The binding site on the bacterial preprotein translocase subunit SecB posed a problem of mixed chemistry. Its surface, formed largely by strands, set acidic, basic and amide side chains among scattered hydrophobic ones, so an antibody Fv had to cover nonpolar patches while satisfying the polar groups around them. All structures were modelled, and whether a mutation strengthened, weakened or maintained binding was decided by computation, not measurement.

Target sequence: MASIGFKTYNFNHISYSKNKELDIENVDTFEVNSDFSAKVAFENEEAYIIMDCQIGNNKPNCPFIINMQLTGVFDIEYENDVEDKNSLKILLTQNAIAILYPYIRSLVSDLTSKANMFDTFIMPVVNVAKMMEENNRIEIVGLDKK

Starting Fv: VH: QVQLQESGPGLVAPSQSLSITCTVSGFSLTENNVNWVRQPPGKGLEWLGMIDYNGVEFYNSALKSRLSISKDNSKSQVFLKMNSLHTDDTARYYCARSESYKLLYWGQGTTVTVSS VL: DIVLTQSPASLSASVGETVTITCRASGNLYILLAWYQQKQGKSPQLLVYYAKFLVDGVPSRFSGSGSGTQYSLKINSLQPDDFGSYYCQHLNLWTTFGGGTKLEIK

The predicted pose of the binder on its target:
Amino acid sequence: MASIGFKTYNFNHISYSKNKELDIENVDTFEVNSDFSAKVAFENEEAYIIMDCQIGNNKPNCPFIINMQLTGVFDIEYENDVEDKNSLKILLTQNAIAILYPYIRSLVSDLTSKANMFDTFIMPVVNVAKMMEENNRIEIVGLDKK
Amino acid sequence: QVQLQESGPGLVAPSQSLSITCTVSGFSLTENNVNWVRQPPGKGLEWLGMIDYNGVEFYNSALKSRLSISKDNSKSQVFLKMNSLHTDDTARYYCARSESYKLLYWGQGTTVTVSS
Amino acid sequence: DIVLTQSPASLSASVGETVTITCRASGNLYILLAWYQQKQGKSPQLLVYYAKFLVDGVPSRFSGSGSGTQYSLKINSLQPDDFGSYYCQHLNLWTTFGGGTKLEIK
Repeated sequence: MASIGFKTYNFNHISYSKNKELDIENVDTFEVNSDFSAKVAFENEEAYIIMDCQIGNNKPNCPFIINMQLTGVFDIEYENDVEDKNSLKILLTQNAIAILYPYIRSLVSDLTSKANMFDTFIMPVVNVAKMMEENNRIEIVGLDKK
Repeated sequence: QVQLQESGPGLVAPSQSLSITCTVSGFSLTENNVNWVRQPPGKGLEWLGMIDYNGVEFYNSALKSRLSISKDNSKSQVFLKMNSLHTDDTARYYCARSESYKLLYWGQGTTVTVSS
Repeated sequence: DIVLTQSPASLSASVGETVTITCRASGNLYILLAWYQQKQGKSPQLLVYYAKFLVDGVPSRFSGSGSGTQYSLKINSLQPDDFGSYYCQHLNLWTTFGGGTKLEIK
């Protein structure tokens, strides 16, 4: 039976900047898009989840651009069979991402609030893992090595 | 077929500006990230910067004050500008498409010589 | 920010030998490391990503390993086509390259 244990996380990169292309005089409402992707890498008894996130873009109706990269480190236990590997894959691509997403969501709120240039941006409560999976934004490496 | 090709001035005088164009084909700049990397003669690779598919720019911190990267999505072109050239800026300049920061597709590079 | 130190800077070896090139990082890369080969007068080519995964078409005599701050590229049974320069890269938004290792025929 596969299991994971959250060990630690690290933000490898955090940035916030105003969008220089913002056309404040001609924009009625702001539009802020988000892009997420994840890399899941297995190595022995550990797994690494690397999440990349960009909030905003350089379009004329977007006020800011945020970039983040977060690494989560998990202890893993599994048996070397197909059922346990499939279970582990689900745990890492869904449960582990769900553990990490609140850190990103909180930081985006803090950055936009502390910048105090525009209204605080609060990311929606969504299943980010499912959204990334449906758009082929999760890359998995290492599990195929048996 | 993915291709990148750099076009630059060849020879430039010190203190002037360098402009290099990367023309791409086989992929869209609205979906892909493009990097600039240089290599001085007989030396190693140095990453200069990247412009991502959203148009956000990232630069090597040591060179940031002299660099500007831009693109024109409709013309499939990415531009590198470097100001205040020194002879140490003599190098082969590459553009390269990345996926998750892996530089899978490279142009052939263009040599720029900074000399009086 | 992250500095990659490659060793050795240059290496001479004969066809058929096995060599190992190392890349040491100033901080934990979390396996986000790639290896490139550059033959004389050519553009670099990606060989290995995430420390140990070979790009399709790369011969199995190449292998990558490592974690944390220490990474290695091993080339078994060197072929004439393997001579050139090798670079490690931190796979990050602010990416960096190691200084390179020049592999020359003895």

Residues were numbered sequentially along each chain, and those labelled heavy or light belonged to the binder. Each mutant was made from, and compared with, the incumbent, the best design up to that point.

Light Leu93Val shortened a CDR-L3 side chain that rested against target His13. Its predicted binding was equivalent to the incumbent's, and the starting design was retained. Valine kept no steady contact with the target, suggesting that the leucine contact contributed little.

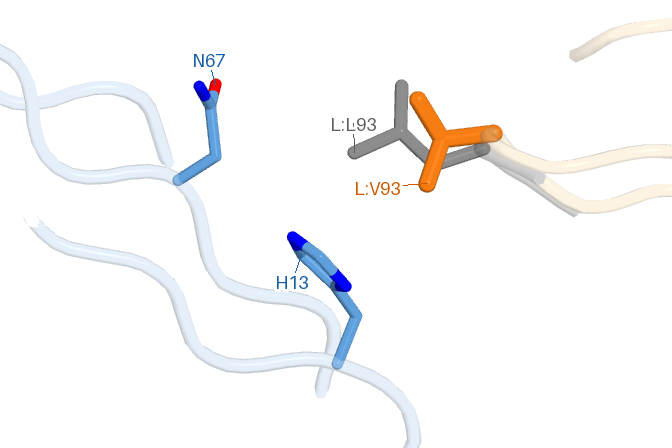
Light Leu93Val near target His13 and Asn67, with the old side chain in gray, the new one in orange and target residues in blue. These views use one predicted model apiece and draw its polar contacts as dashes; some don't hold up in repeat predictions, and the text doesn't count them.

Heavy Asp52Asn, heavy Tyr101Phe and light Tyr50Asp were combined. Heavy Asp52 had hydrogen-bonded to target Gln54, heavy Tyr101 to target Asp52, and light Tyr50 to target Glu139 while also touching target Lys39 and Val141. With these mutations, predicted association deteriorated, and the set was discarded. The asparagine kept its bond, but the phenylalanine, lacking a hydroxyl, only grazed target Asp52. Light Asp50 formed a salt bridge with target Lys39 yet lay close to the like-charged Glu139. Repulsion and the missing hydroxyls were both plausible causes.

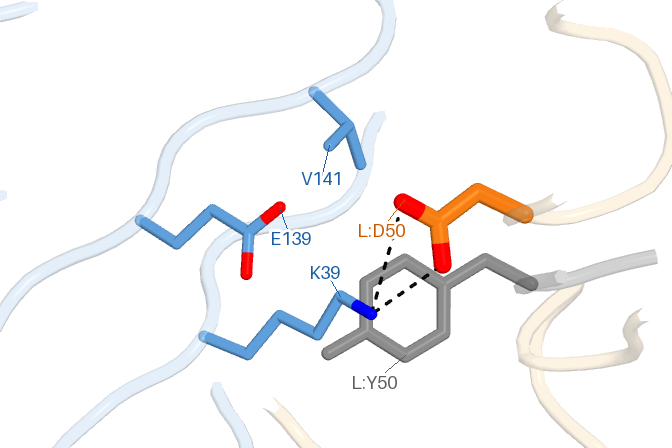
Light Tyr50Asp with target Lys39, Glu139 and Val141.

The next mutant carried heavy Tyr53Lys, heavy Glu57Asp and light Tyr30Leu. Heavy Tyr53 had hydrogen-bonded to target Asp35, heavy Glu57 had no steady partner, and light Tyr30 lay against target Tyr48, Thr71 and Val73. In silico, affinity improved, and this mutant became the incumbent. Heavy Lys53 formed a salt bridge with target Asp35, despite the nearby target Arg137, and heavy Asp57 formed one with target Lys20. Light Leu30 touched target Asn10, Tyr48 and Thr71. Better charge pairing may have helped, although no mutation was isolated.

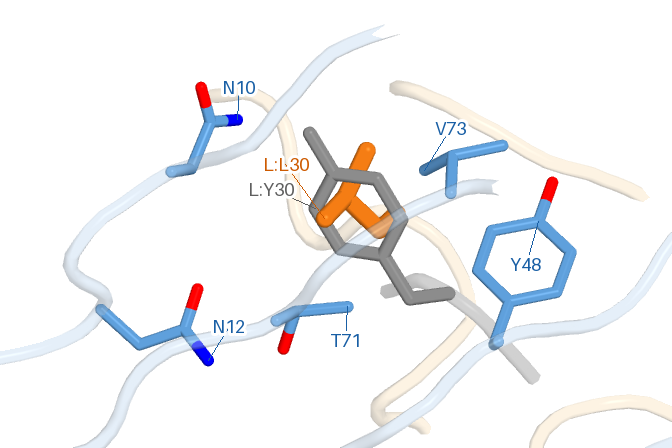
Light Tyr30Leu with target Asn10, Asn12, Tyr48, Thr71 and Val73.

Heavy Gly55Pro replaced a CDR-H2 glycine whose backbone hydrogen-bonded to target Asn58. Against the incumbent, predicted binding was stronger, and the proline was carried forward. Its backbone bonded to that of target Asn58, while heavy Asp57 gained a hydrogen bond to the same residue and heavy Val56 reached target Gln54. Because proline restricts backbone rotation, it probably held the loop in a shape suited to the target.

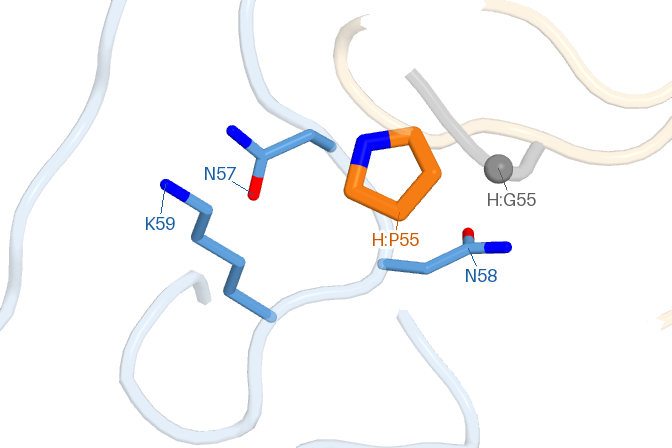
Heavy Gly55Pro beside target Asn57, Asn58 and Lys59.

Heavy Asp52Gly removed the side chain that hydrogen-bonded to target Gln54. Association seemed to deteriorate in the model, and the aspartate stayed. Glycine made no steady contact, and neighbouring interactions also disappeared: heavy Asn54 with target Asp35, heavy Pro55 with target Asn58, and heavy Val56 with target Gln54. The side chain therefore appeared to help organise the loop.

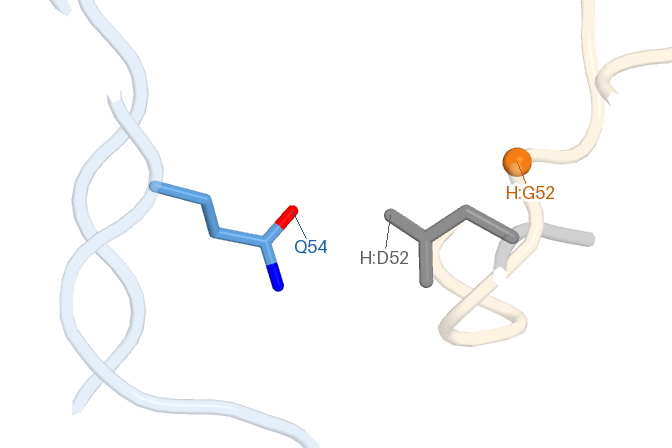
Heavy Asp52Gly with target Gln54.

Heavy Asn54Lys, Asp57Ser and Phe58Leu all fell within CDR-H2. The asparagine had hydrogen-bonded to target Asp35 and Gln54, the aspartate to target Asn58, and the phenylalanine had covered target Asn67. Computed affinity declined sharply, and none was kept. Heavy Lys54 formed a salt bridge with target Asp35 while heavy Lys53 lost its own, suggesting competition for one carboxylate. Heavy Ser57 bonded to target Asn58 through backbone, and the smaller heavy Leu58 scarcely reached target Asn67.

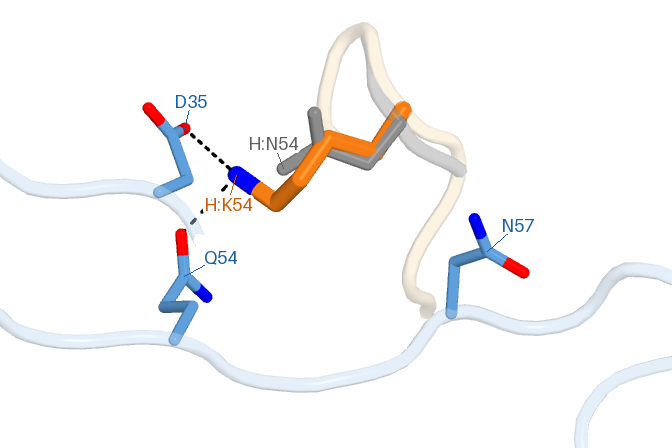
Heavy Asn54Lys with target Asp35, Gln54 and Asn57.

Heavy Asp52Asn was then tested alone, at the position hydrogen-bonded to target Gln54. Predicted binding was equivalent, leaving the incumbent in place. Asparagine preserved the bond, although heavy Asn54 lost its own to the same glutamine. Together with the glycine result, this implied that hydrogen bonding mattered more here than charge, and that the two tyrosine replacements were likelier causes of the earlier triple mutant's decline.

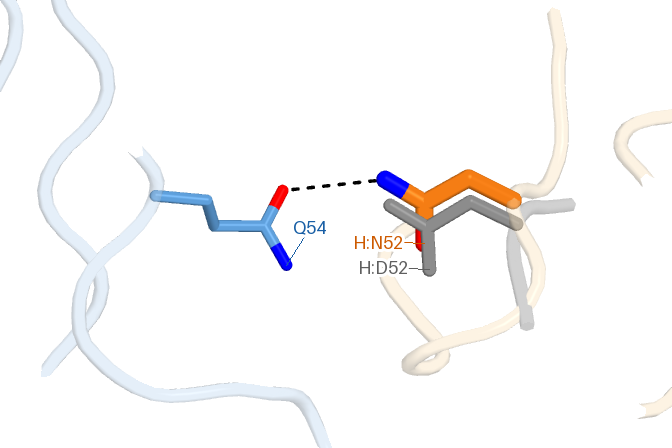
Heavy Asp52Asn with target Gln54.

Heavy Val56Thr was combined with light Ile31Glu and Leu93Trp. The valine had touched target Gln54, Asn57 and Ile65, the isoleucine target Ile50, and the leucine target His13 and Asn67. Modelled association deteriorated greatly, and the mutant was rejected. It could not be placed reliably on the target, so no new contacts could be assigned. Polar groups facing the target isoleucines, or the bulk of tryptophan, may have been responsible.

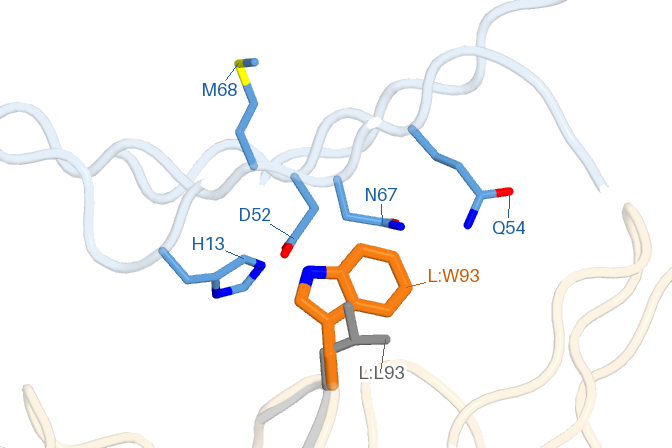
Light Leu93Trp, laid onto the earlier design's pose, near target His13, Asp52, Gln54 and Asn67.

Another mutant joined heavy Asp52Glu, Lys53Arg and Tyr101Arg with light Leu32Phe. The original residues had contacted target Gln54, Asp35, Asp52 and Ile50, respectively. In silico, affinity declined, and the incumbent remained. All four contacts survived, heavy Arg101 now forming a salt bridge and light Phe32 also reaching target Lys39. However, heavy Arg53 pressed against the like-charged target Arg137, and heavy Asn54 exchanged its bonds to target Asp35 and Gln54 for bonds to target Gly56 and Asn57. The larger side chains may have disturbed the polar network.

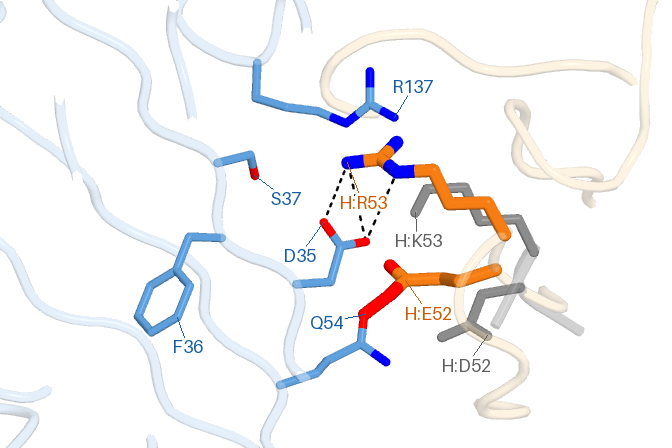
Heavy Lys53Arg and Asp52Glu with target Asp35, Gln54 and Arg137.

Heavy Asn32Tyr altered a CDR-H1 residue with no steady target contact. Mutant and incumbent were predicted to bind about equally, and the mutation was not adopted. The tyrosine also found no partner, consistent with a position outside the interface.

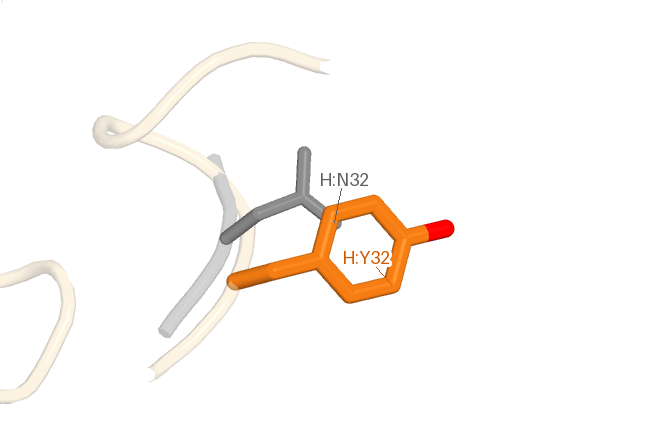
Heavy Asn32Tyr, with no target residue close enough to be drawn.

Heavy Asp52Asn, Pro55Lys and Tyr101Phe were tested with light Asn92Asp. The heavy residues had hydrogen-bonded to target Gln54, Asn58 and Asp52, respectively, while light Asn92 only brushed target His13 and Gln69. Predicted association deteriorated markedly, and the set was dropped. Light Asp92 gained a hydrogen bond to target His13, and heavy Asn52 and Lys55 still bonded to their partners. Heavy Phe101 touched target Asp52 without bonding, and heavy Asn54 and Asp57 lost their bonds to target Gln54 and Asn58. Since Asp52Asn alone had been neutral, removal of the proline and the hydroxyl were the likelier causes.

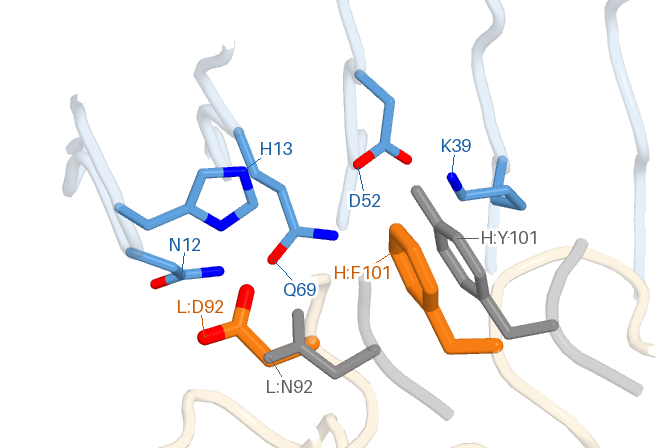
Light Asn92Asp and heavy Tyr101Phe with target His13, Asp52 and Gln69.

Heavy Asn33Asp placed a charge at a CDR-H1 position that lacked a steady partner. Computed affinity was on par with the incumbent's, and the asparagine was retained. The aspartate likewise did not engage the target, which probably explained the indifference.

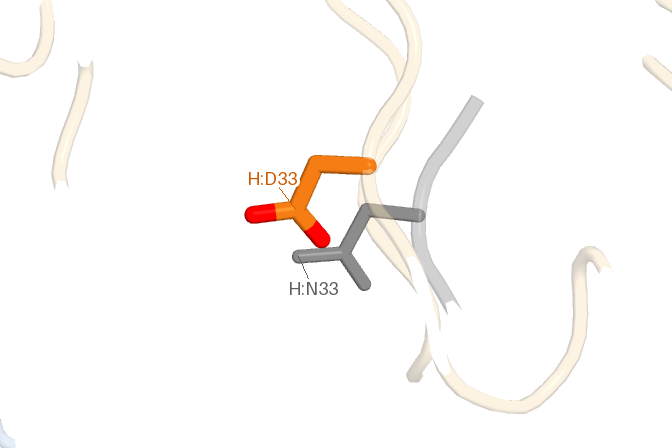
Heavy Asn33Asp, with no target residue near enough to be shown.

Heavy Val56Phe and Lys102Ile were combined with light Leu32Phe and Leu93Phe. The valine had sat against target Gln54, Asn57 and Ile65, and the lysine had formed a salt bridge with target Glu139. Light Leu32 had touched target Ile50, and light Leu93 target His13 and Asn67. Predicted binding was far weaker than the incumbent's, and nothing was carried forward. No dependable binding geometry emerged, so crowding by the aromatic rings and loss of the salt bridge remained conjectures.

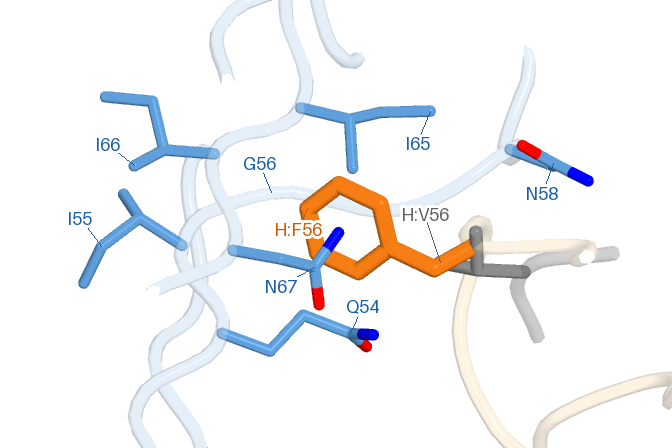
Heavy Val56Phe, laid onto the earlier design's pose, near target Gln54, Asn58, Ile65 and Asn67.

Heavy Leu104Tyr was introduced with light Leu30Trp, Lys52Ser and Asn92Thr. Heavy Leu104 had no steady contact, light Leu30 by then touched only target Thr71, light Lys52 formed a salt bridge with target Glu43, and light Asn92 skimmed target His13 and Gln69. Association seemed to improve in the model, and this mutant became the incumbent. Light Trp30 spread across target Thr8, Asn10, Thr71 and Val73. Light Thr92 hydrogen-bonded to target His13 and Gln69, light Ser52 hydrogen-bonded to target Glu43, and heavy Tyr104 stayed out of contact. The broad indole and the threonine's bonds were plausible contributors, but their effects were not separated.

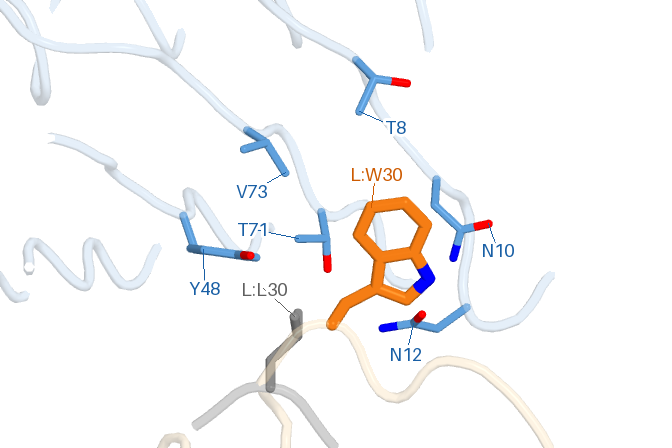
Light Leu30Trp with target Thr8, Asn10, Thr71 and Val73.

This mutant was the best design overall, with a confidently modelled interface and far stronger predicted binding than the starting Fv. It differed from the start by heavy Tyr53Lys, Gly55Pro, Glu57Asp and Leu104Tyr, and light Tyr30Trp, Lys52Ser and Asn92Thr.

Final Fv: VH: QVQLQESGPGLVAPSQSLSITCTVSGFSLTENNVNWVRQPPGKGLEWLGMIDKNPVDFYNSALKSRLSISKDNSKSQVFLKMNSLHTDDTARYYCARSESYKLYYWGQGTTVTVSS VL: DIVLTQSPASLSASVGETVTITCRASGNLWILLAWYQQKQGKSPQLLVYYASFLVDGVPSRFSGSGSGTQYSLKINSLQPDDFGSYYCQHLTLWTTFGGGTKLEIK

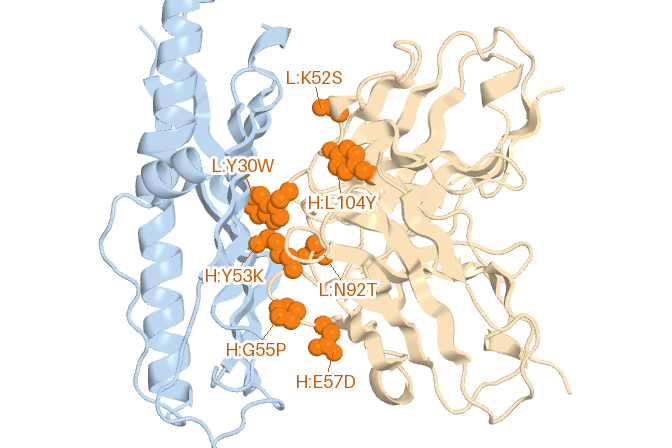
The final complex, with the target in pale blue, the binder in pale orange and side chains differing from the start as orange spheres.

The predictions favored a well-ordered CDR-H2 facing target Asp35, Gln54 and Asn58. Single mutations supported proline at heavy 55 and a short hydrogen-bonding side chain, aspartate or asparagine, at heavy 52. Combined mutations suggested lysine at heavy 53 for target Asp35, with heavy Asn54, Val56, Asp57 and Phe58 completing the loop, and a tyrosine hydroxyl at heavy 101 for target Asp52. In the light chain, the favored design had a broad aromatic at 30 over target Thr71 and Val73, leucine at 32 and tyrosine at 50 against target Ile50, and small hydroxyl residues at 52 and 92 for target Glu43, His13 and Gln69. The substitutions tried alone at heavy 32, heavy 33 and light 93 made little difference.

The predictions disfavored glycine at heavy 52. Less certainly, because these mutations were never isolated, they argued against a second lysine competing for target Asp35, an acid at light 50 beside target Glu139, polar replacements at heavy 56 and light 31, and aromatic bulk at heavy 56, light 32 and light 93. New salt bridges appeared in several mutants predicted to bind more weakly, so added charge pairing was no substitute for preserving the surrounding hydrogen bonds and fit.